# Mutating a nanobody against ribosomal protein uL29

The target is large ribosomal subunit protein uL29 from the Parcubacteria group.

Target sequence: METKELKKKSIEELNEILNGKRGELGKFRFDMGFGKNKNIKLGSSLRKDIARILTAINQIKNERN

Starting nanobody (VHH), numbered sequentially along the chain: QLQLVESGGGLVQAGGSLRLSCTASGSVDQNGWFRQGPGKEREFVAVIQVKGPYTYYVDSVKGRFTISRDNAKNTLYLQMNSLKSEDTAVYYCAAAAEIKGRLKPYWGKGTRVTVSS

Folding the sequences together gives this model.
């Protein structure tokens, strides 16, 4: 998920994607708590996606001055 | 120890609805449902993050089941609509609570849901 592609989207679209990624991260943490998922890379990938979405939102807001 | 008390299971006809409840004896960070059908392994159904609230559902129940939580009552709900025979299972309330920096899992005893054709 590339930051420049994210900045082409509206803030509303970005928030929808962000909410979905936070739901997925929540499921991953739940699986880890129950010993059902040892895939640490999935958690890292989701956290990186969330950070990129938040960066894109902030950059869009800052480009408005 | 954190205790989870489920209720709301029963017999219902296909196409019907049922609402499960689960009350926790203490604070939880994540609350969700698993189910175990006849001859099957226990499978994930849905989870809610208490602080979000962010939700996630297994694909087979999306659009039919709604997970929610009344934080004042420390109670988890699962609204199950458009029930199918494939939804027949023992439904387990599950919770994860952070204790001394570790996220610890807890299970309820389960409540049986039977969907007749």
């Amino acid at each position: 998920m590339e930051t420049k592609e994210l900045k082409k989207k509206s803030i509303e679209e970005l928030n929808e994607i962000l909410n979905g990624k936070r739901g997925e991260l929540g499921k991953f943490r739940f699986d880890m708590g129950f010993g059902k998922n040892k895939n640490i890379k999935l958690g890292s990938s989701l956290r990186k996606d969330i950070a990129r979405i938040l960066t894109a939102i902030n950059q869009i807001k800052n480009e408005r001055n | 120890q954190l205790q989870l008390v489920e209720s709301g299971g029963g017999l219902v006809q296909a196409g019907g609805s049922l609402r499960l409840s689960c009350t926790a004896s203490g604070s939880v960070d994540q609350n969700g449902w698993f189910r175990q059908g006849p001859g099957k392994e226990r499978e994930f159904v849905a989870v809610i993050q208490v602080k979000g609230p962010y939700t996630y559902y297994v694909d087979s129940v999306k659009g039919r089941f709604t997970i929610s939580r009344d934080n004042a009552k420390n109670t988890l709900y699962l609204q199950m609509n458009s029930l199918k025979s494939e939804d027949t299972a023992v439904y387990y309330c599950a919770a994860a609570a952070e204790i001394k920096g570790r996220l610890k899992p807890y299970w309820g005893k389960g409540t049986r849901v039977t969907v007749s054709s």

All structures and binding outcomes here come from computed models of the complex, not from measurements.

## 1. Gln49→Val, Pro105→Ala

Binder Gln49 touches target Gly26 and hydrogen-bonds to its backbone, while Pro105 rests on target Gly33 and Phe34. Predicted binding is improved, and this mutant becomes the parent.

Val49 and Ala105 keep the same partners, but the hydrogen bond goes. Binder Gln30 also loses its bond to Gly26 and its contact with target Arg29. Small nonpolar groups may suit the flat surface at these glycines, though neither mutation can be credited alone.

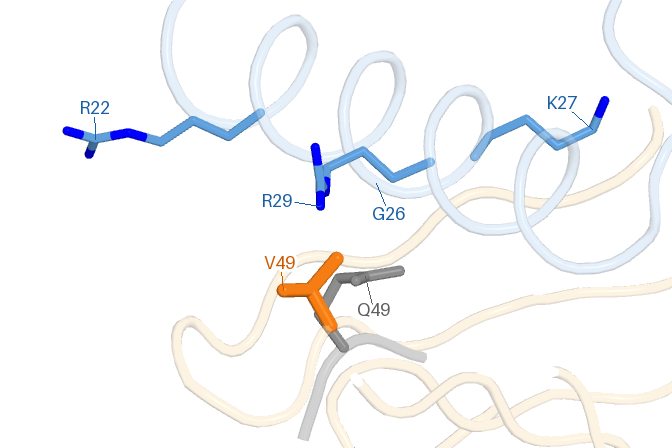
Gln49→Val, with the old side chain gray, the new one orange, and target Arg22, Gly26, Lys27 and Arg29 blue. Each close-up shows one of several predicted models, with close polar atoms joined by dashes; the text counts only contacts that most of the models share.

## 2. Asn31→Met, Val49→Asp, Ala105→Gly

Binder Asn31 grazes target Phe30, Val49 meets target Gly26, and Ala105 lies against target Gly33 and Phe34. Predicted binding is essentially unchanged, so the parent stays.

Met31 and Asp49 make only marginal contact, while Gly105 forms a backbone-to-backbone hydrogen bond with Gly33. Binder Ala96 settles onto target Phe30, but binder Phe34 and Leu103 lose contact with target Phe34 and Gly33, respectively. Gains and losses may cancel.

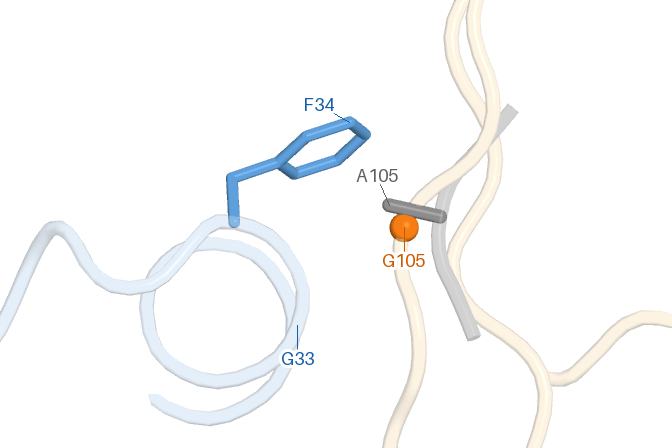
Ala105→Gly beside target Gly33 and Phe34.

## 3. Tyr54→Arg, Ala105→Trp

Binder Tyr54 lies against target Arg22 and hydrogen-bonds to it; Ala105 contacts target Gly33 and Phe34. The mutant scores far below the parent.

No reliable complex emerges, so the cause can only be inferred: arginine may repel Arg22, and tryptophan may not fit the space alanine occupies.

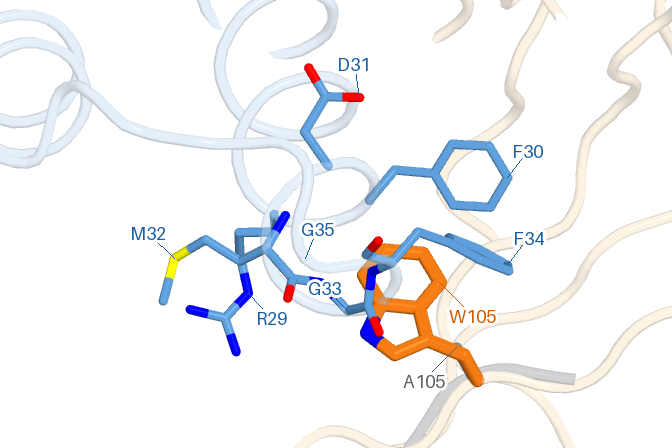
Ala105→Trp overlaid on the parent's pose, near target Phe30, Gly33 and Phe34.

## 4. Tyr54→Gln, Leu103→Tyr

In the parent, Tyr54 hydrogen-bonds to target Arg22 and Leu103 touches target Gly33. This mutant scores about level with the parent and is not kept.

Gln54 lacks the bond but contacts target Asn19, Arg22 and Gly23, while Tyr103 spans target Arg29 and Gly33. Binder Ala96 gains target Phe30, and Val49 leaves target Gly26. Broader packing may offset the losses.

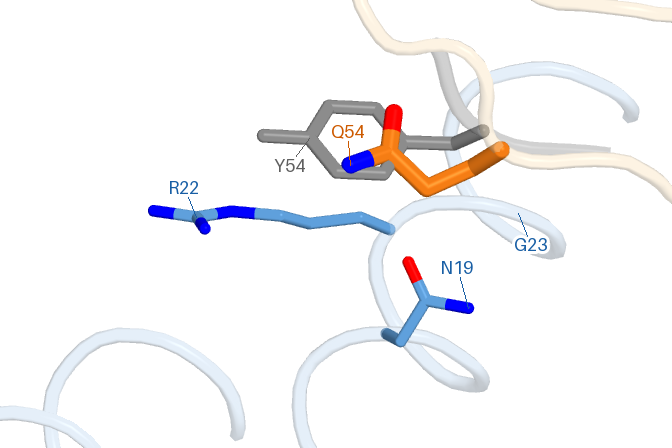
Tyr54→Gln with target Asn19, Arg22 and Gly23.

## 5. Tyr54→Thr, Tyr56→Glu, Tyr106→Glu

Binder Tyr54 engages target Arg22, Tyr56 covers target Gly23, Glu24 and Lys27, and Tyr106 brushes target Phe34. Predicted binding is sharply reduced.

The model cannot place this mutant with confidence. Removing two rings from the target helix probably costs packing, and Glu56 may repel Glu24.

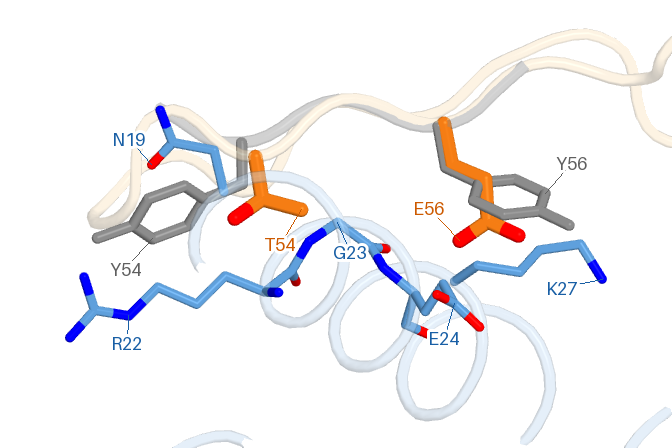
Tyr54→Thr and Tyr56→Glu overlaid on the parent's pose, with target Arg22, Gly23, Glu24 and Lys27.

## 6. Asn31→Val, Ala94→Trp

Binder Asn31 just reaches target Phe30, whereas Ala94 nestles against target Phe30 and Phe34. By the model, the mutant is much less likely to bind.

Its placement is uncertain. A methyl group already reaches both target rings, so tryptophan plausibly crowds them, although Val31 may contribute.

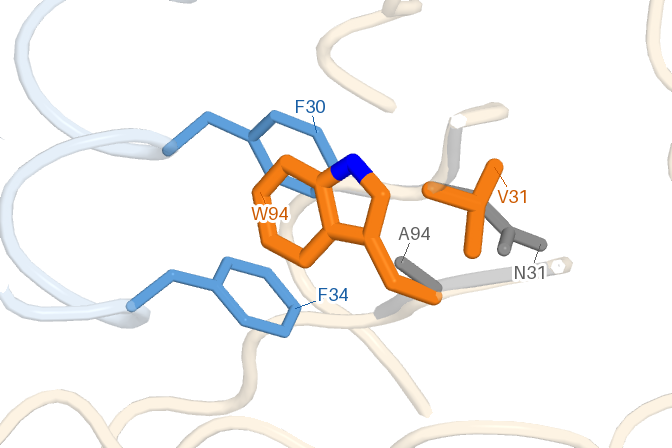
Ala94→Trp and Asn31→Val superimposed on the parent's pose, beside target Phe30 and Phe34.

## 7. Val49→Pro, Tyr56→Asn

Binder Val49 sits on target Gly26, and Tyr56 stretches across target Gly23, Glu24 and Lys27. The pair scores far below the parent.

There is no dependable structure to inspect. Proline could distort the binder's backbone, and asparagine is probably too small to replace the ring.

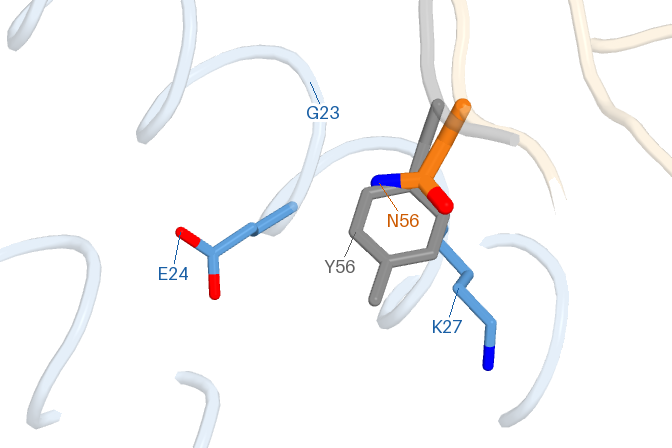
Tyr56→Asn with target Gly23, Glu24 and Lys27.

## 8. Tyr54→Thr, Ala94→Arg, Leu103→Asn

The parent's Tyr54 bonds to target Arg22, Ala94 meets target Phe30 and Phe34, and Leu103 contacts target Gly33. Predicted binding is greatly reduced.

No clear binding mode is found. Burying a long, charged arginine against the phenylalanines is a likely cost, but the other mutations may also remove useful packing.

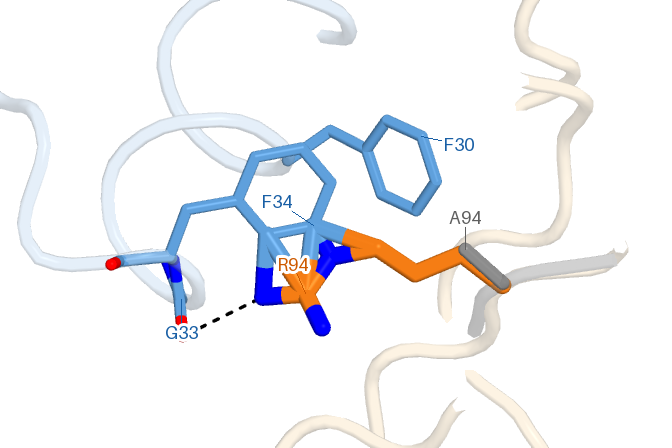
Ala94→Arg near target Phe30, Gly33 and Phe34.

## 9. Tyr56→Val, Leu103→Trp, Tyr106→Arg

Binder Tyr56 covers target Gly23, Glu24 and Lys27, Leu103 meets target Gly33, and Tyr106 skims target Phe34. The mutant scores below the parent.

Val56 retains Gly23 and Lys27 but misses Glu24. Trp103 trades Gly33 for target Arg29, Arg106 stays peripheral, and binder Tyr54 adds target Asn19. The shorter reach at 56 may explain the decline.

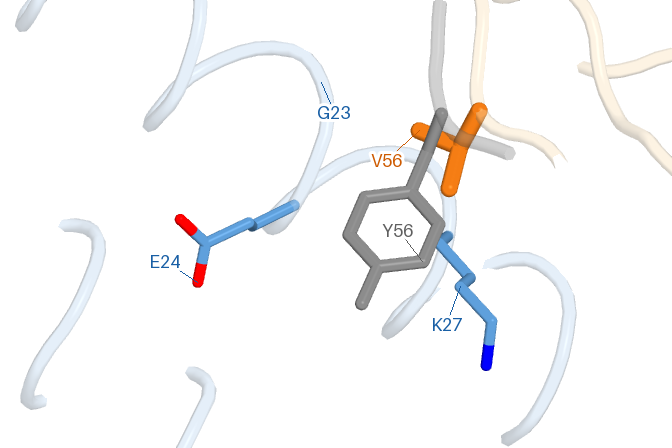
Tyr56→Val beside target Gly23, Glu24 and Lys27.

## 10. Asn31→Tyr, Val47→Met, Tyr56→Lys

Binder Asn31 grazes target Phe30, Val47 presses against target Lys27 and Phe30, and Tyr56 spans target Gly23, Glu24 and Lys27. The model rates binding as far less likely.

The docking is unresolved. Lys56 could repel Lys27, while the larger residues at 31 and 47 might crowd Phe30.

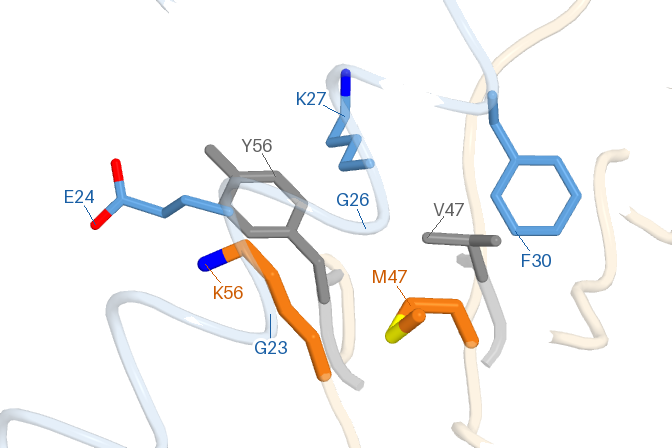
Tyr56→Lys and Val47→Met with target Gly23, Glu24, Lys27 and Phe30.

## 11. Asn31→Met, Val49→Asp

Binder Asn31 lightly touches target Phe30, and Val49 rests on target Gly26. Predicted binding is strongly reduced, with no trustworthy pose.

Mutant 2 differs only by also having Gly105, yet matches the parent. Glycine therefore compensates in this background, perhaps through its backbone bond to target Gly33. The underlying penalty may come from partly burying aspartate.

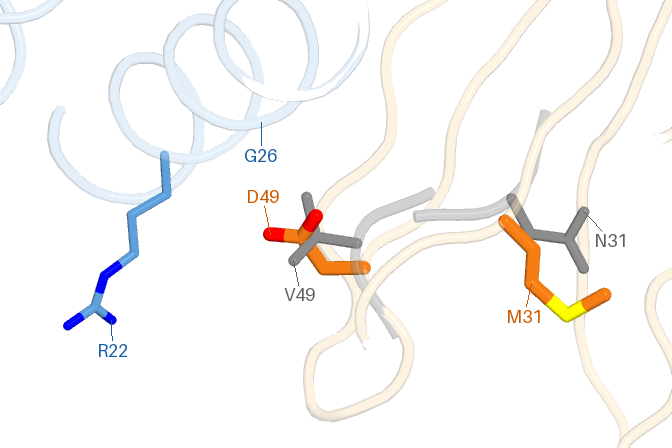
Val49→Asp and Asn31→Met, shown with target Arg22 and Gly26.

## 12. Gln30→Trp, Tyr56→Leu

Binder Gln30 contacts target Phe30, and Tyr56 lies along target Gly23, Glu24 and Lys27. This mutant falls far below the parent in score.

Its contacts cannot be read reliably. Tryptophan may be too bulky at 30, and leucine lacks tyrosine's broad, flat face.

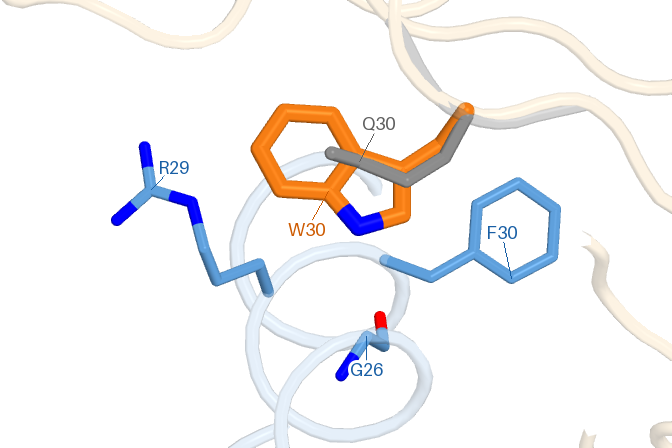
Gln30→Trp overlaid on the parent's pose, near target Gly26, Arg29 and Phe30.

## 13. Tyr54→Arg, Glu98→Asp

Binder Tyr54 hydrogen-bonds to target Arg22, while Glu98 scarcely reaches target Arg29. Binding is much less likely, by the model.

The complex is poorly defined. Both mutants carrying Arg54 fare badly, consistent with repulsion from Arg22, though neither tests it alone.

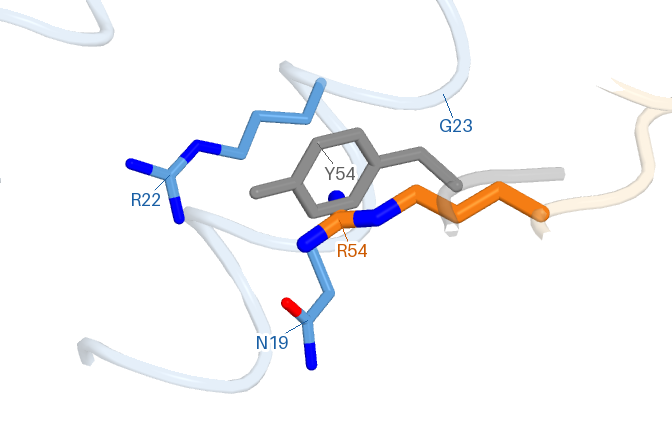
Tyr54→Arg beside target Asn19, Arg22 and Gly23.

## 14. Gly52→Ala, Glu98→Thr, Ala105→Pro

Binder Gly52 has no consistent target partner, Glu98 brushes target Arg29, and Ala105 meets target Gly33 and Phe34. Predicted binding is heavily reduced.

No convincing pose results, and the contacts do not explain why. The starting design accommodates Pro105, so a change in loop shape at 52 or 98 is one possibility.

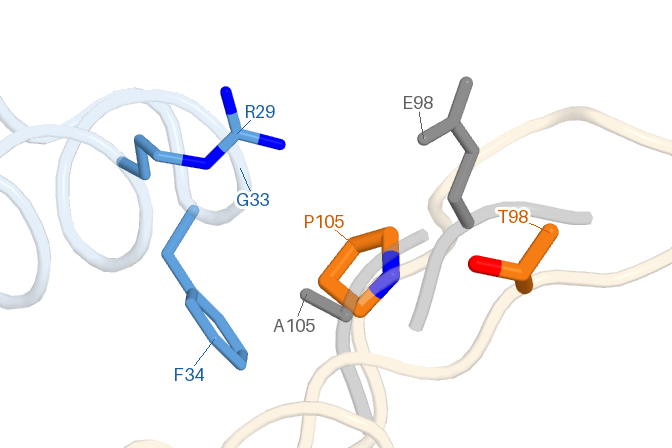
Ala105→Pro and Glu98→Thr with target Arg29, Gly33 and Phe34.

## 15. Ala96→Val, Lys100→Ser, Leu103→Ile

Binder Ala96 only grazes target Phe30, Lys100 makes no lasting contact, and Leu103 rests on target Gly33. Predicted binding is greatly improved, and all three mutations pass into the new parent.

Val96 fits against target Phe30, Gly33 and Phe34. Ser100 remains unengaged, and Ile103 just skims Gly33. Valine filling a hydrophobic gap is the likeliest explanation, although it is not tested separately.

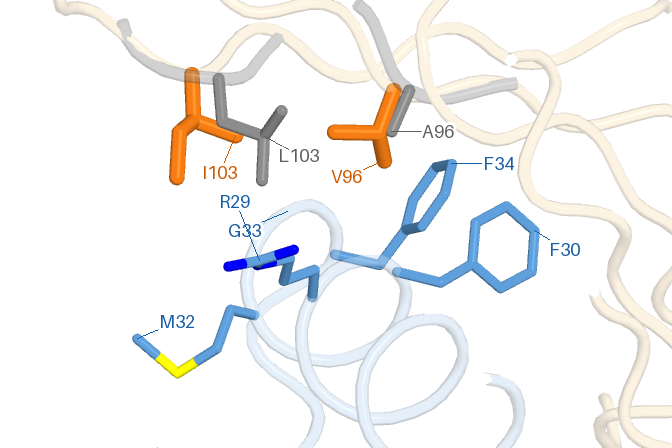
Ala96→Val and Leu103→Ile near target Arg29, Phe30, Gly33 and Phe34.

## 16. Tyr54→Leu, Tyr56→Arg, Tyr106→Arg

In the new parent, Tyr54 bonds to target Arg22, Tyr56 covers target Gly23, Glu24 and Lys27, and Tyr106 brushes target Phe34. The mutant scores far below this parent.

The model finds no secure arrangement. Leucine's side chain cannot hydrogen-bond, and Arg56 may bring positive charge too near Lys27.

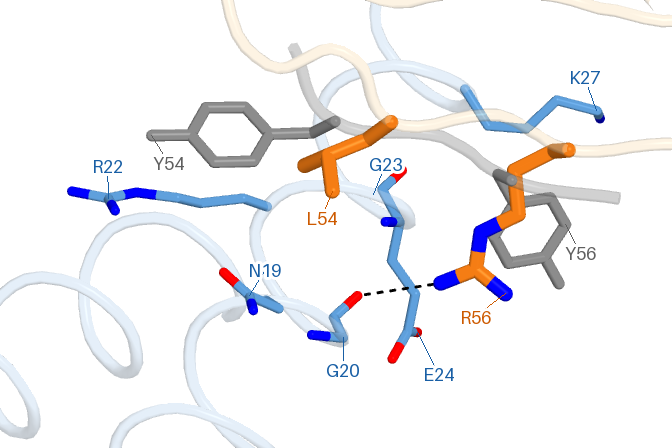
Tyr56→Arg and Tyr54→Leu with target Arg22, Gly23, Glu24 and Lys27.

## What the predictions favor

Mutant 15 is the best design, carrying Gln49→Val, Ala96→Val, Lys100→Ser, Leu103→Ile and Pro105→Ala. It scores far above the start, and its interface is predicted with moderate confidence.

Final sequence: QLQLVESGGGLVQAGGSLRLSCTASGSVDQNGWFRQGPGKEREFVAVIVVKGPYTYYVDSVKGRFTISRDNAKNTLYLQMNSLKSEDTAVYYCAAVAEISGRIKAYWGKGTRVTVSS

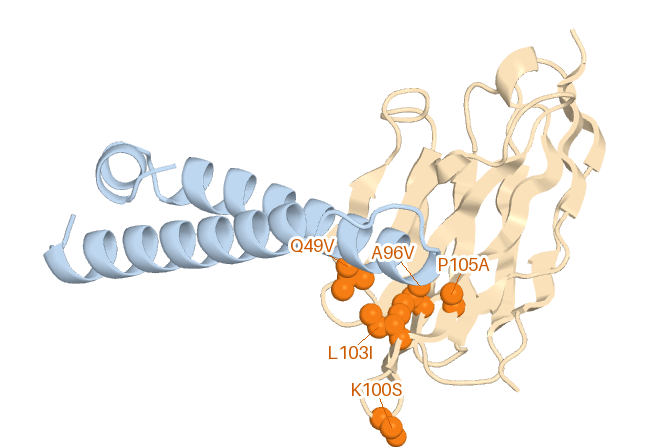
The final complex, with the target pale blue, the binder pale orange, and side chains that differ from the start as orange spheres.

The predictions favor a snug, largely hydrophobic cradle for target Phe30 and Phe34, built from binder Gln30, Phe34, Phe44, Val47, Ala94, Val96, Ala105 and Trp107. Size appears to matter, with valine at 96 and small residues at 94 and 105.

Along the target helix, they favor binder Val49 over Gly26, Tyr56 across Gly23, Glu24 and Lys27, and Tyr54 against Arg22, where neutral, polar glutamine is also tolerated in one combination. Every mutant lacking Tyr56 scores below its parent.

Because the mutations come in groups, the cautions are inferences: avoid replacing binder Tyr56, adding bulk at 94 or 105, putting positive charge at 54 or 56, or placing proline or an uncompensated aspartate at 49.